Mutating a nanobody against diphthamide biosynthesis protein 3

The target, diphthamide biosynthesis protein 3: MSVFHDEVEIEDFEYDEETETYSYPCPCGDRFLITREDLENGEDVATCPSCSLIVRVIYDQEQFVCGEVVSAPTSKELVKC

The starting nanobody, numbered sequentially along its chain: QVQLQESGGGLVQPGGSLRLSCAASGRISDIRWDSWFRQAPGKEREFVAVAFVRLGSTFYADSVQGRFTVSRDDAKNTVYLQMNSLKPEDTAVYYCAIHGRDEHGRYEWYWGQGTQVTVSS

Co-folded model of the target and the binder:
């Protein structure tokens, strides 16, 4: 696993529906990025395209289990990895 | 209302040292980052240094790595930037910036007014 500089809760990220990407301000002036697909695949690393900073994304991985859309508590169509 | 005020800037010769201070005049809850930025005349503001409060790590721009150190004194509610081996290209207005929660629980950036650092022979 990567060495993280910080931890940021997914609820603090901004979400762009068109790109399906979560973002959070980076101290360098750019933004940390992680996609919905990354979260669904169990990733918890958001990276900045302009610098080497990385943050751990804190989220409930069960709500992002390998599958299409995860909604608490009603996601009956989850696809297990 | 939280206000940040930098101090400690001035004129120094190449190779010299300065310590900048950034005093906060209020409480910022759940501080995430203690940061420093700088802006030279005619240039965009650029990142200098950050201390990550939760995990205790630091990160520096390549141009200052090994020469600058960011730190905090919680008792004084003050952030510092120790600048050693100063070069003419370090000449800029230096800004303190703290990333933390506001009174409504949203993460915001709090900025100081800036302090001038001039490195010249």
């Amino acid at each position: 696993m990567s060495v993280f500089h910080d931890e940021v809760e997914i609820e603090d990220f901004e979400y762009d529906e068109e790109t399906e990407t979560y973002s959070y301000p980076c101290p360098c002036g750019d933004r940390f990025l992680i996609t919905r697909e990354d979260l669904e695949n169990g990733e918890d690393v958001a990276t900045c395209p302009s610098c080497s900073l990385i943050v751990r994304v804190i989220y409930d991985q069960e709500q992002f289990v390998c599958g299409e859309v995860v909604s608490a508590p009603t996601s009956k169509e989850l696809v297990k990895c | 209302q939280v206000q940040l005020q930098e101090s400690g800037g001035g004129l120094v010769q190449p190779g010299g040292s300065l310590r900048l201070s950034c005093a906060a005049s209020g409480r910022i809850s759940d501080i995430r980052w203690d940061s420093w930025f700088r802006q030279a005349p005619g240039k965009e503001r650029e990142f200098v240094a950050v201390a990550f409060v939760r995990l205790g790590s630091t990160f520096y721009a390549d141009s200052v790595q090994g020469r600058f150190t960011v730190s905090r004194d919680d008792a004084k509610n003050t952030v510092y930037l120790q600048m050693n081996s100063l070069k003419p290209e370090d000449t800029a207005v230096y800004y303190c910036a703290i990333h933390g929660r506001d009174e409504h629980g949203r993460y915001e950036w709090y900025w100081g007014q800036g302090t001038q650092v001039t490195v010249s022979s």

All structures and changes in binding here are predictions, not measurements.

1. Could you tell me whether the nanobody mutations Leu55→Asn + Tyr107→Arg are likely to hurt binding? Yes, they probably do, so the starting design stays. In CDR2, Leu55 packs along target residues Phe4 to Glu7, whereas the polar Asn makes only a hydrogen bond to the His5 backbone. In CDR3, Arg107 adds a salt bridge to target Asp12 and touches Tyr24, but that apparently cannot offset the packing lost at 55 and elsewhere.

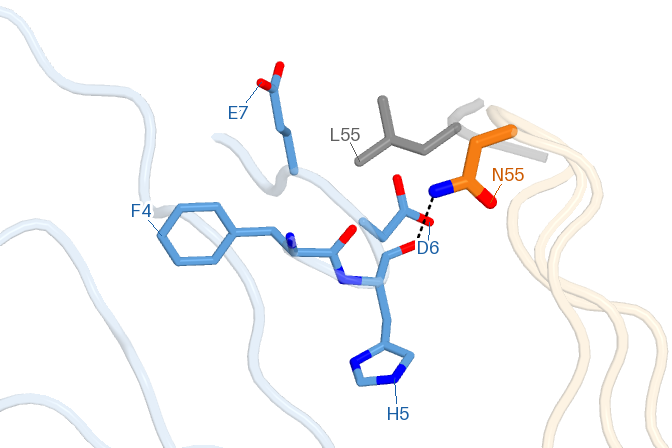
Leu55→Asn beside target Phe4, His5, Asp6 and Glu7, with the old side chain gray, the new one orange and the target's residues blue. Only one of the repeated predictions is pictured each time, with dashes for its possible hydrogen bonds; the description keeps to bonds found in a majority of the models.

2. Would you agree that Leu55→Tyr + His99→Trp should improve on the starting design? No, it is predicted to bind worse and is dropped. Tyr55 covers much the same stretch as Leu, and Trp99 in CDR3 keeps the hydrogen bond to target Tyr24 while reaching Pro25. However, the nanobody's Arg32 loses its salt bridges to target Glu9 and Asp12, which may outweigh the new polar contacts nearby.

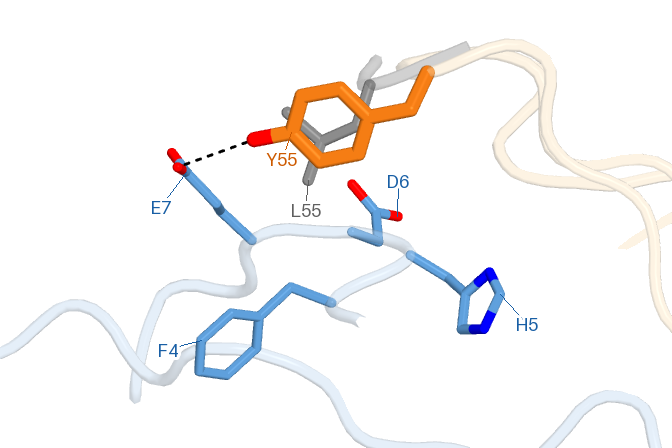
Leu55→Tyr with target Phe4, His5, Asp6 and Glu7.

3. After Ser57→Lys + Tyr107→Trp, how well is the nanobody expected to bind? Probably better than before, and this variant becomes the best design so far. Ser57 in CDR2 hydrogen-bonds to the backbone of target His5. The longer Lys packs against His5 and reaches the backbone of both Ser2 and Phe4. Trp107 still rests on target Asp12 and adds a hydrogen bond to it. Either mutation could be responsible.

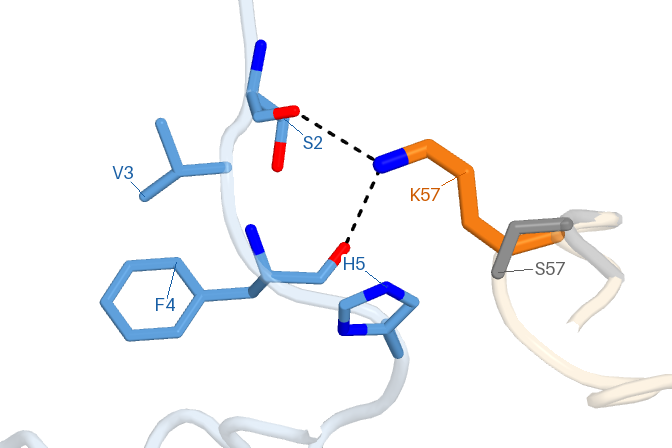
Ser57→Lys with target Ser2, Val3, Phe4 and His5.

4. Does Phe52→Tyr + Leu55→Gly damage predicted binding? It does, severely, and the variant is discarded. No reliable pose emerges, so its contacts are unknown. In the best design so far, Phe52 of CDR2 nestles among target His5, Asp6, Pro27 and Leu53. Tyr brings a hydroxyl that may not fit there, while Gly removes the side chain that covers target Phe4 to Glu7.

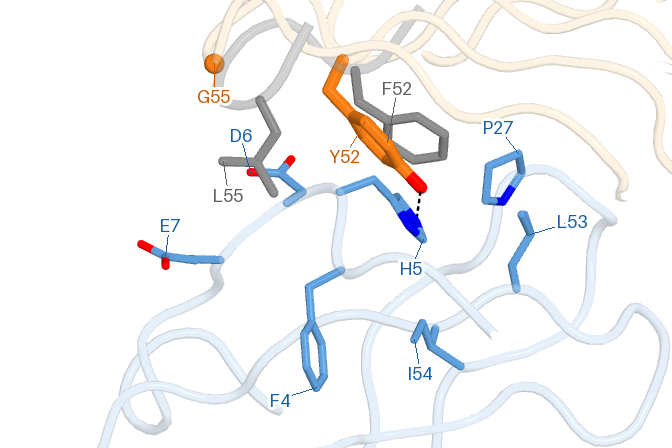
Phe52→Tyr + Leu55→Gly with target Phe4 to Glu7, Pro27, Leu53 and Ile54.

5. I only have budget for variants predicted to improve binding, so does Trp33→Tyr + Trp107→Leu qualify? It qualifies. Predicted binding goes up, making this the best design so far, with Lys57 retained. In CDR1, Trp33 hydrogen-bonds to target Asp6 and spreads over Tyr24 to Pro27 and Phe32. Tyr touches just Pro25 and Pro27, hydrogen-bonding to the Pro25 backbone. Leu107 gives up the hydrogen bond to target Asp12 but packs on both Asp12 and Tyr24. The smaller side chains may let CDR3 settle closer, since its Arg101 now pairs with target Asp12 and its Trp109 meets Pro25.

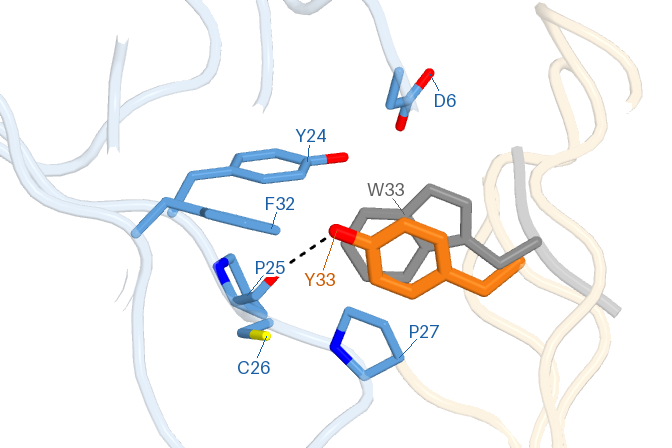
Trp33→Tyr with target Asp6, Tyr24 to Pro27 and Phe32.

6. Can Phe52→Tyr + Leu55→Tyr out-bind the best design so far in the model? No, it falls far short and is set aside. The complex cannot be modelled with confidence. Both variants carrying Tyr52 fare badly, which suggests that the site by target Pro27 and Leu53 prefers a nonpolar ring, though both also give up Leu55.

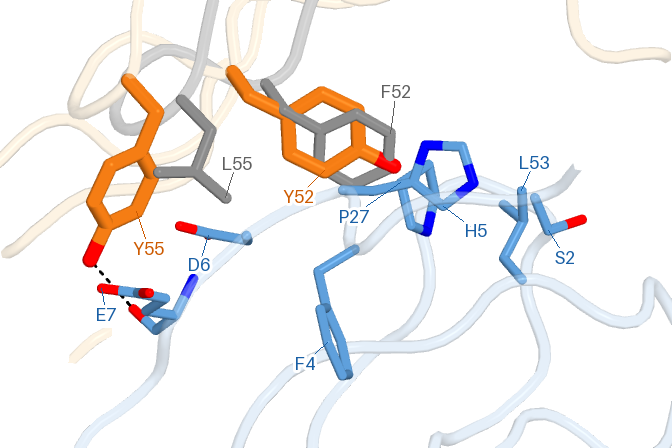
Phe52→Tyr + Leu55→Tyr with target Ser2, Phe4 to Glu7, Pro27 and Leu53.

7. Is Tyr33→Trp + His99→Ile likely to hurt the interaction? Yes, predicted binding weakens, and neither mutation is kept. Trp33 spreads over target Tyr24 to Pro27 but lacks the hydrogen bond to the Pro25 backbone. His99 both packs on and hydrogen-bonds to target Tyr24, whereas Ile, with no polar group, finds no lasting contact. Losing these two hydrogen bonds plausibly explains the decline.

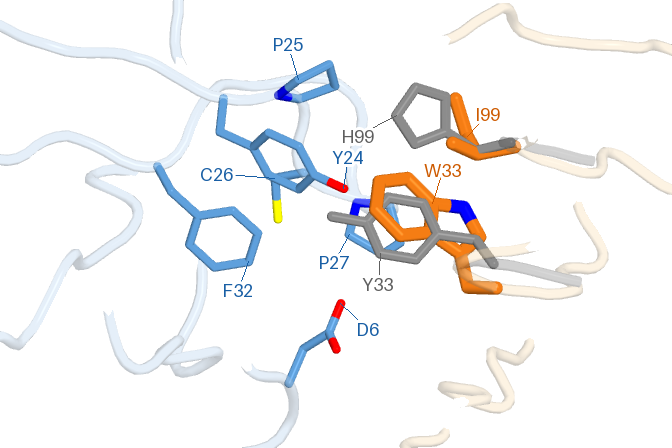
Tyr33→Trp + His99→Ile with target Asp6, Tyr24 to Pro27 and Phe32.

8. Is it fair to expect Arg32→Pro + Phe59→Trp to beat the best design so far? No, predicted binding is far worse, with no dependable pose, so the variant is dropped. Pro cannot replace the salt bridges from Arg32 to target Glu9 and Asp12, or its hydrogen bond to Tyr24, and it may distort CDR1. Trp59 could also be too bulky where Phe meets target Leu53.

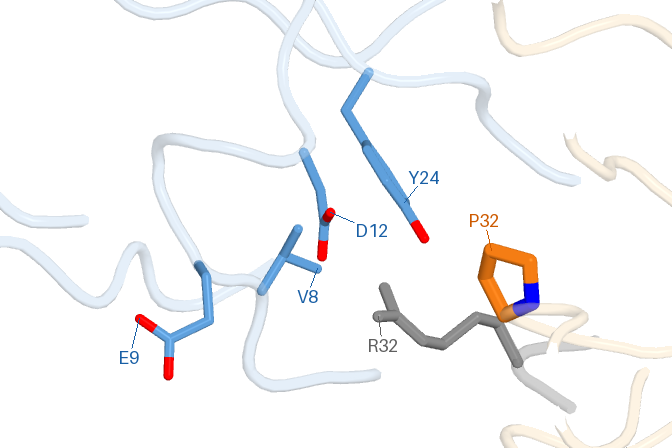
Arg32→Pro with target Val8, Glu9, Asp12 and Tyr24.

9. How well should the nanobody bind after Tyr33→Trp + Val50→Ile? Probably much less well than before, so both are left behind. Trp33 trades the Pro25 backbone bond for its original broad contacts, and Ile50 in CDR2 touches target Pro27 as Val does. Yet the nanobody's framework residue Phe47 loses target Pro27 and Cys28, and its Trp109 loses Pro25. Two larger side chains may crowd their neighbors off this loop.

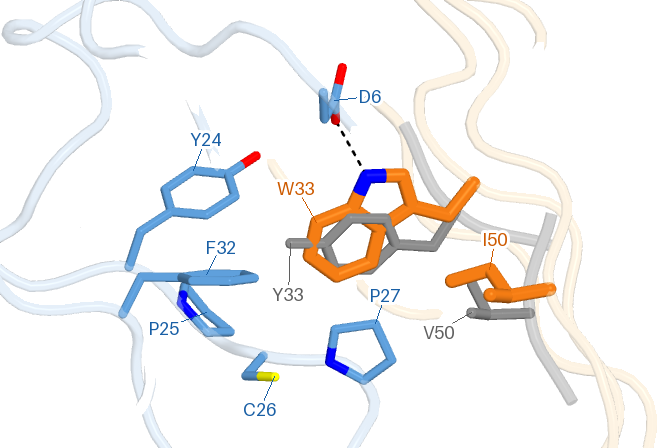
Tyr33→Trp + Val50→Ile with target Asp6, Tyr24 to Pro27 and Phe32.

10. Would you expect Phe52→Asn + Arg54→Thr to damage binding? Yes, predicted binding suffers greatly, and the variant is discarded. Without a trustworthy pose, only the old contacts offer clues. Asn lacks the ring that packs on target Pro27 and Leu53. Thr is short and neutral, whereas Arg54 in CDR2 forms a salt bridge with target Glu9 and a hydrogen bond to the Glu7 backbone.

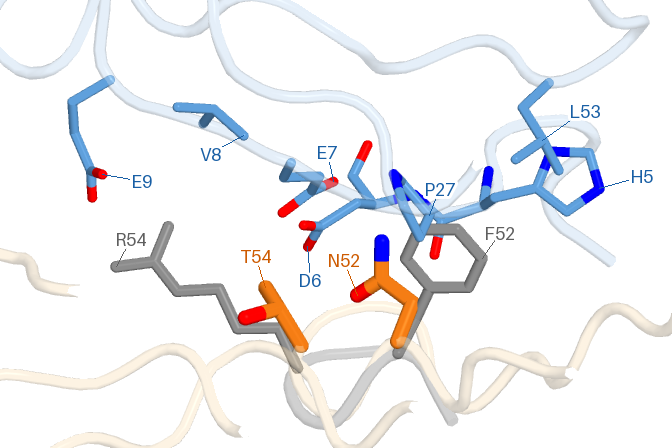
Phe52→Asn + Arg54→Thr laid onto the earlier design's pose, with target His5 to Glu9, Pro27 and Leu53.

11. If only predicted gains earn a place, does Arg32→Tyr + Tyr33→Trp qualify? It doesn't, as predicted binding drops sharply. Tyr32 merely grazes target Asp6, Asp12 and Tyr24, forming no salt bridges. The nanobody's Arg54 also switches from target Glu9 to Asp6. Trp33 makes broad contacts, but these apparently cannot compensate for leaving Glu9 without either arginine.

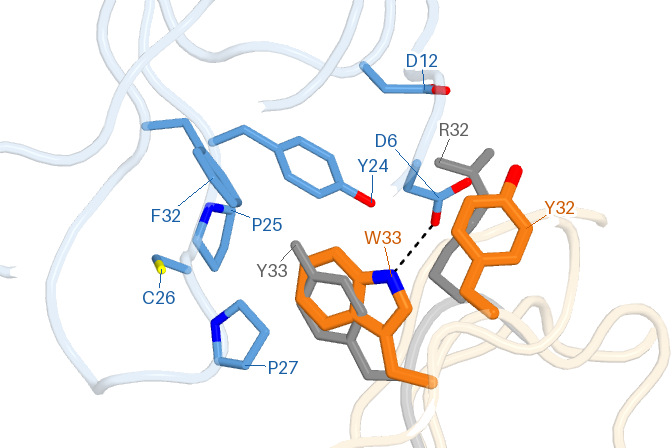
Arg32→Tyr + Tyr33→Trp with target Asp6, Asp12, Tyr24 to Pro27 and Phe32.

12. Could Arg32→Tyr + Tyr33→Arg out-bind the best design so far? No, it is predicted to fall well short and is not kept. Its placement on the target is uncertain. Moving the arginine one position along probably withdraws the charge from target Glu9 and Asp12 and puts it against Pro25 and Pro27, which offer no opposite charge.

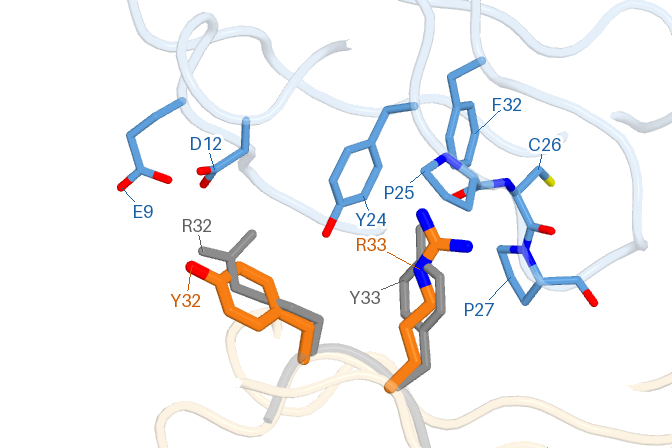
Arg32→Tyr + Tyr33→Arg laid onto the earlier design's pose, with target Glu9, Asp12, Tyr24 to Pro27 and Phe32.

13. Might Tyr33→Phe + Arg54→Ser hurt the interaction? Yes, it likely does, so the best design so far stands. Lacking a hydroxyl, Phe33 cannot hydrogen-bond to the target's Pro25 backbone and contacts only Pro27. Ser54 just brushes target Asp6, giving up Glu7 and Glu9. The nanobody's Arg32 also loses Glu9, and its His99 loses the hydrogen bond to Tyr24, suggesting that these polar contacts support one another.

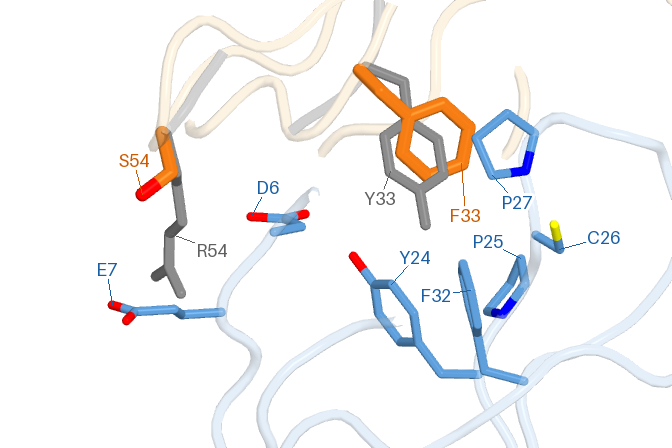
Tyr33→Phe + Arg54→Ser with target Asp6, Glu7, Tyr24 to Pro27 and Phe32.

14. Do you agree that Phe52→Val + Arg54→Asn should make a better binder? No, it is predicted to bind far worse and is dropped. The model gives no clear pose. Val is nonpolar but may be too small to span target His5, Pro27 and Leu53, and Asn has no charge to pair with Glu9.

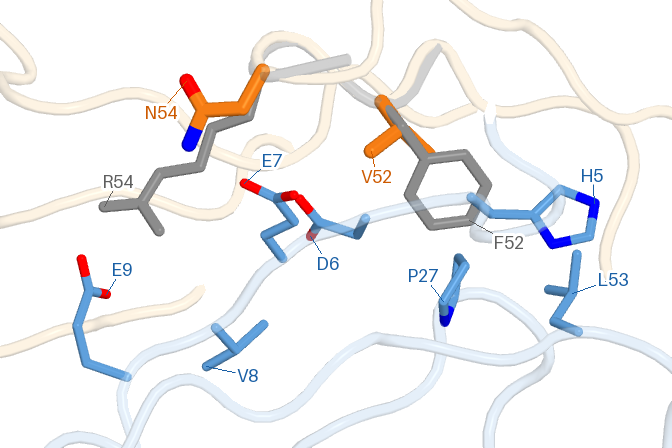
Phe52→Val + Arg54→Asn laid onto the earlier design's pose, with target His5 to Glu9, Pro27 and Leu53.

15. After Arg32→Lys + Leu55→Val, how does predicted binding compare? It is much weaker than before, and neither mutation stays. Both are conservative, yet no convincing pose results. Lys keeps the charge but lacks the forked guanidinium group that may let Arg engage target Glu9, Asp12 and Tyr24 together. The shorter Val may cover less of target Phe4 to Glu7.

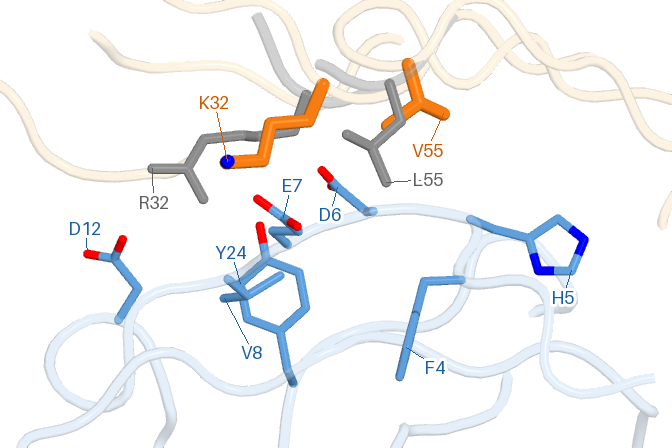
Arg32→Lys + Leu55→Val with target Phe4 to Val8, Asp12 and Tyr24.

16. Does Arg32→Gly + Arg101→Lys damage binding in the model? It does, heavily, and the variant is set aside. Lys101 preserves the salt bridge to target Asp12, so suspicion falls on Gly32, which makes only glancing contact with target Asp6. Besides the bonds from Arg32, the nanobody loses those from Arg54 to target Glu9 and from His99 to Tyr24.

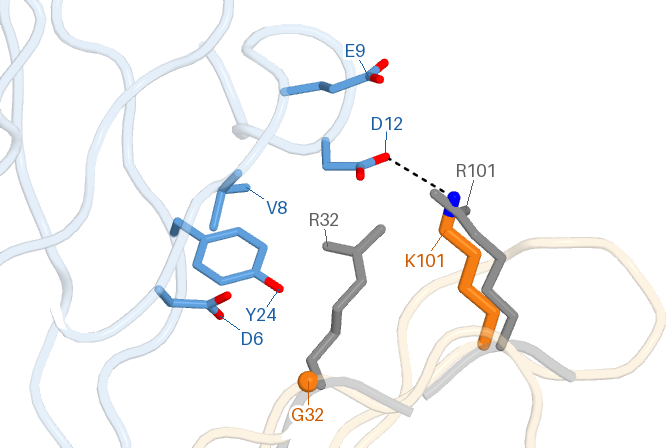
Arg32→Gly + Arg101→Lys with target Asp6, Val8, Glu9, Asp12 and Tyr24.

The best design overall is variant 5, which carries Trp33→Tyr + Ser57→Lys + Tyr107→Leu. It has a confidently modelled interface and is predicted to bind far better than the starting nanobody.

Its sequence: QVQLQESGGGLVQPGGSLRLSCAASGRISDIRYDSWFRQAPGKEREFVAVAFVRLGKTFYADSVQGRFTVSRDDAKNTVYLQMNSLKPEDTAVYYCAIHGRDEHGRLEWYWGQGTQVTVSS

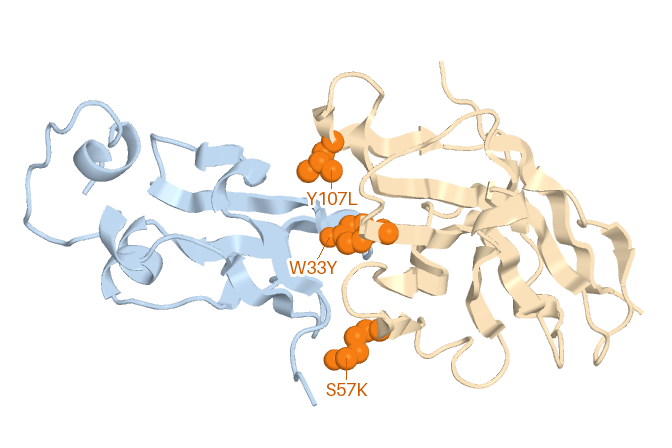
The whole final complex, with the target pale blue, the nanobody pale orange and the side chains that differ from the start as orange spheres.

What does this target want from a binder? Mutations always came in pairs, so each position's role is an inference. The predictions favor arginines facing the target's acidic patch: nanobody Arg32 for Glu9 and Asp12, Arg54 for Glu9, and a further positive charge at 101 for Asp12. Along the target's N-terminal stretch, they favor Leu55 for packing and Lys57 for backbone hydrogen bonds, with Phe52 spanning from there to Pro27 and Leu53.

Around target Tyr24 to Cys28, fit seems to matter more than bulk. The predictions favor Tyr33 and His99 as hydrogen-bonding rings, with Phe47, Val50, Leu107 and Trp109 supplying packing, while Phe59 covers target Leu53 nearby. They argue against replacing Arg32, even with Lys, or Phe52, since every such variant fares far worse. Shortening Arg54, swapping out Leu55 and returning to Trp33 also accompany weaker predicted binding each time.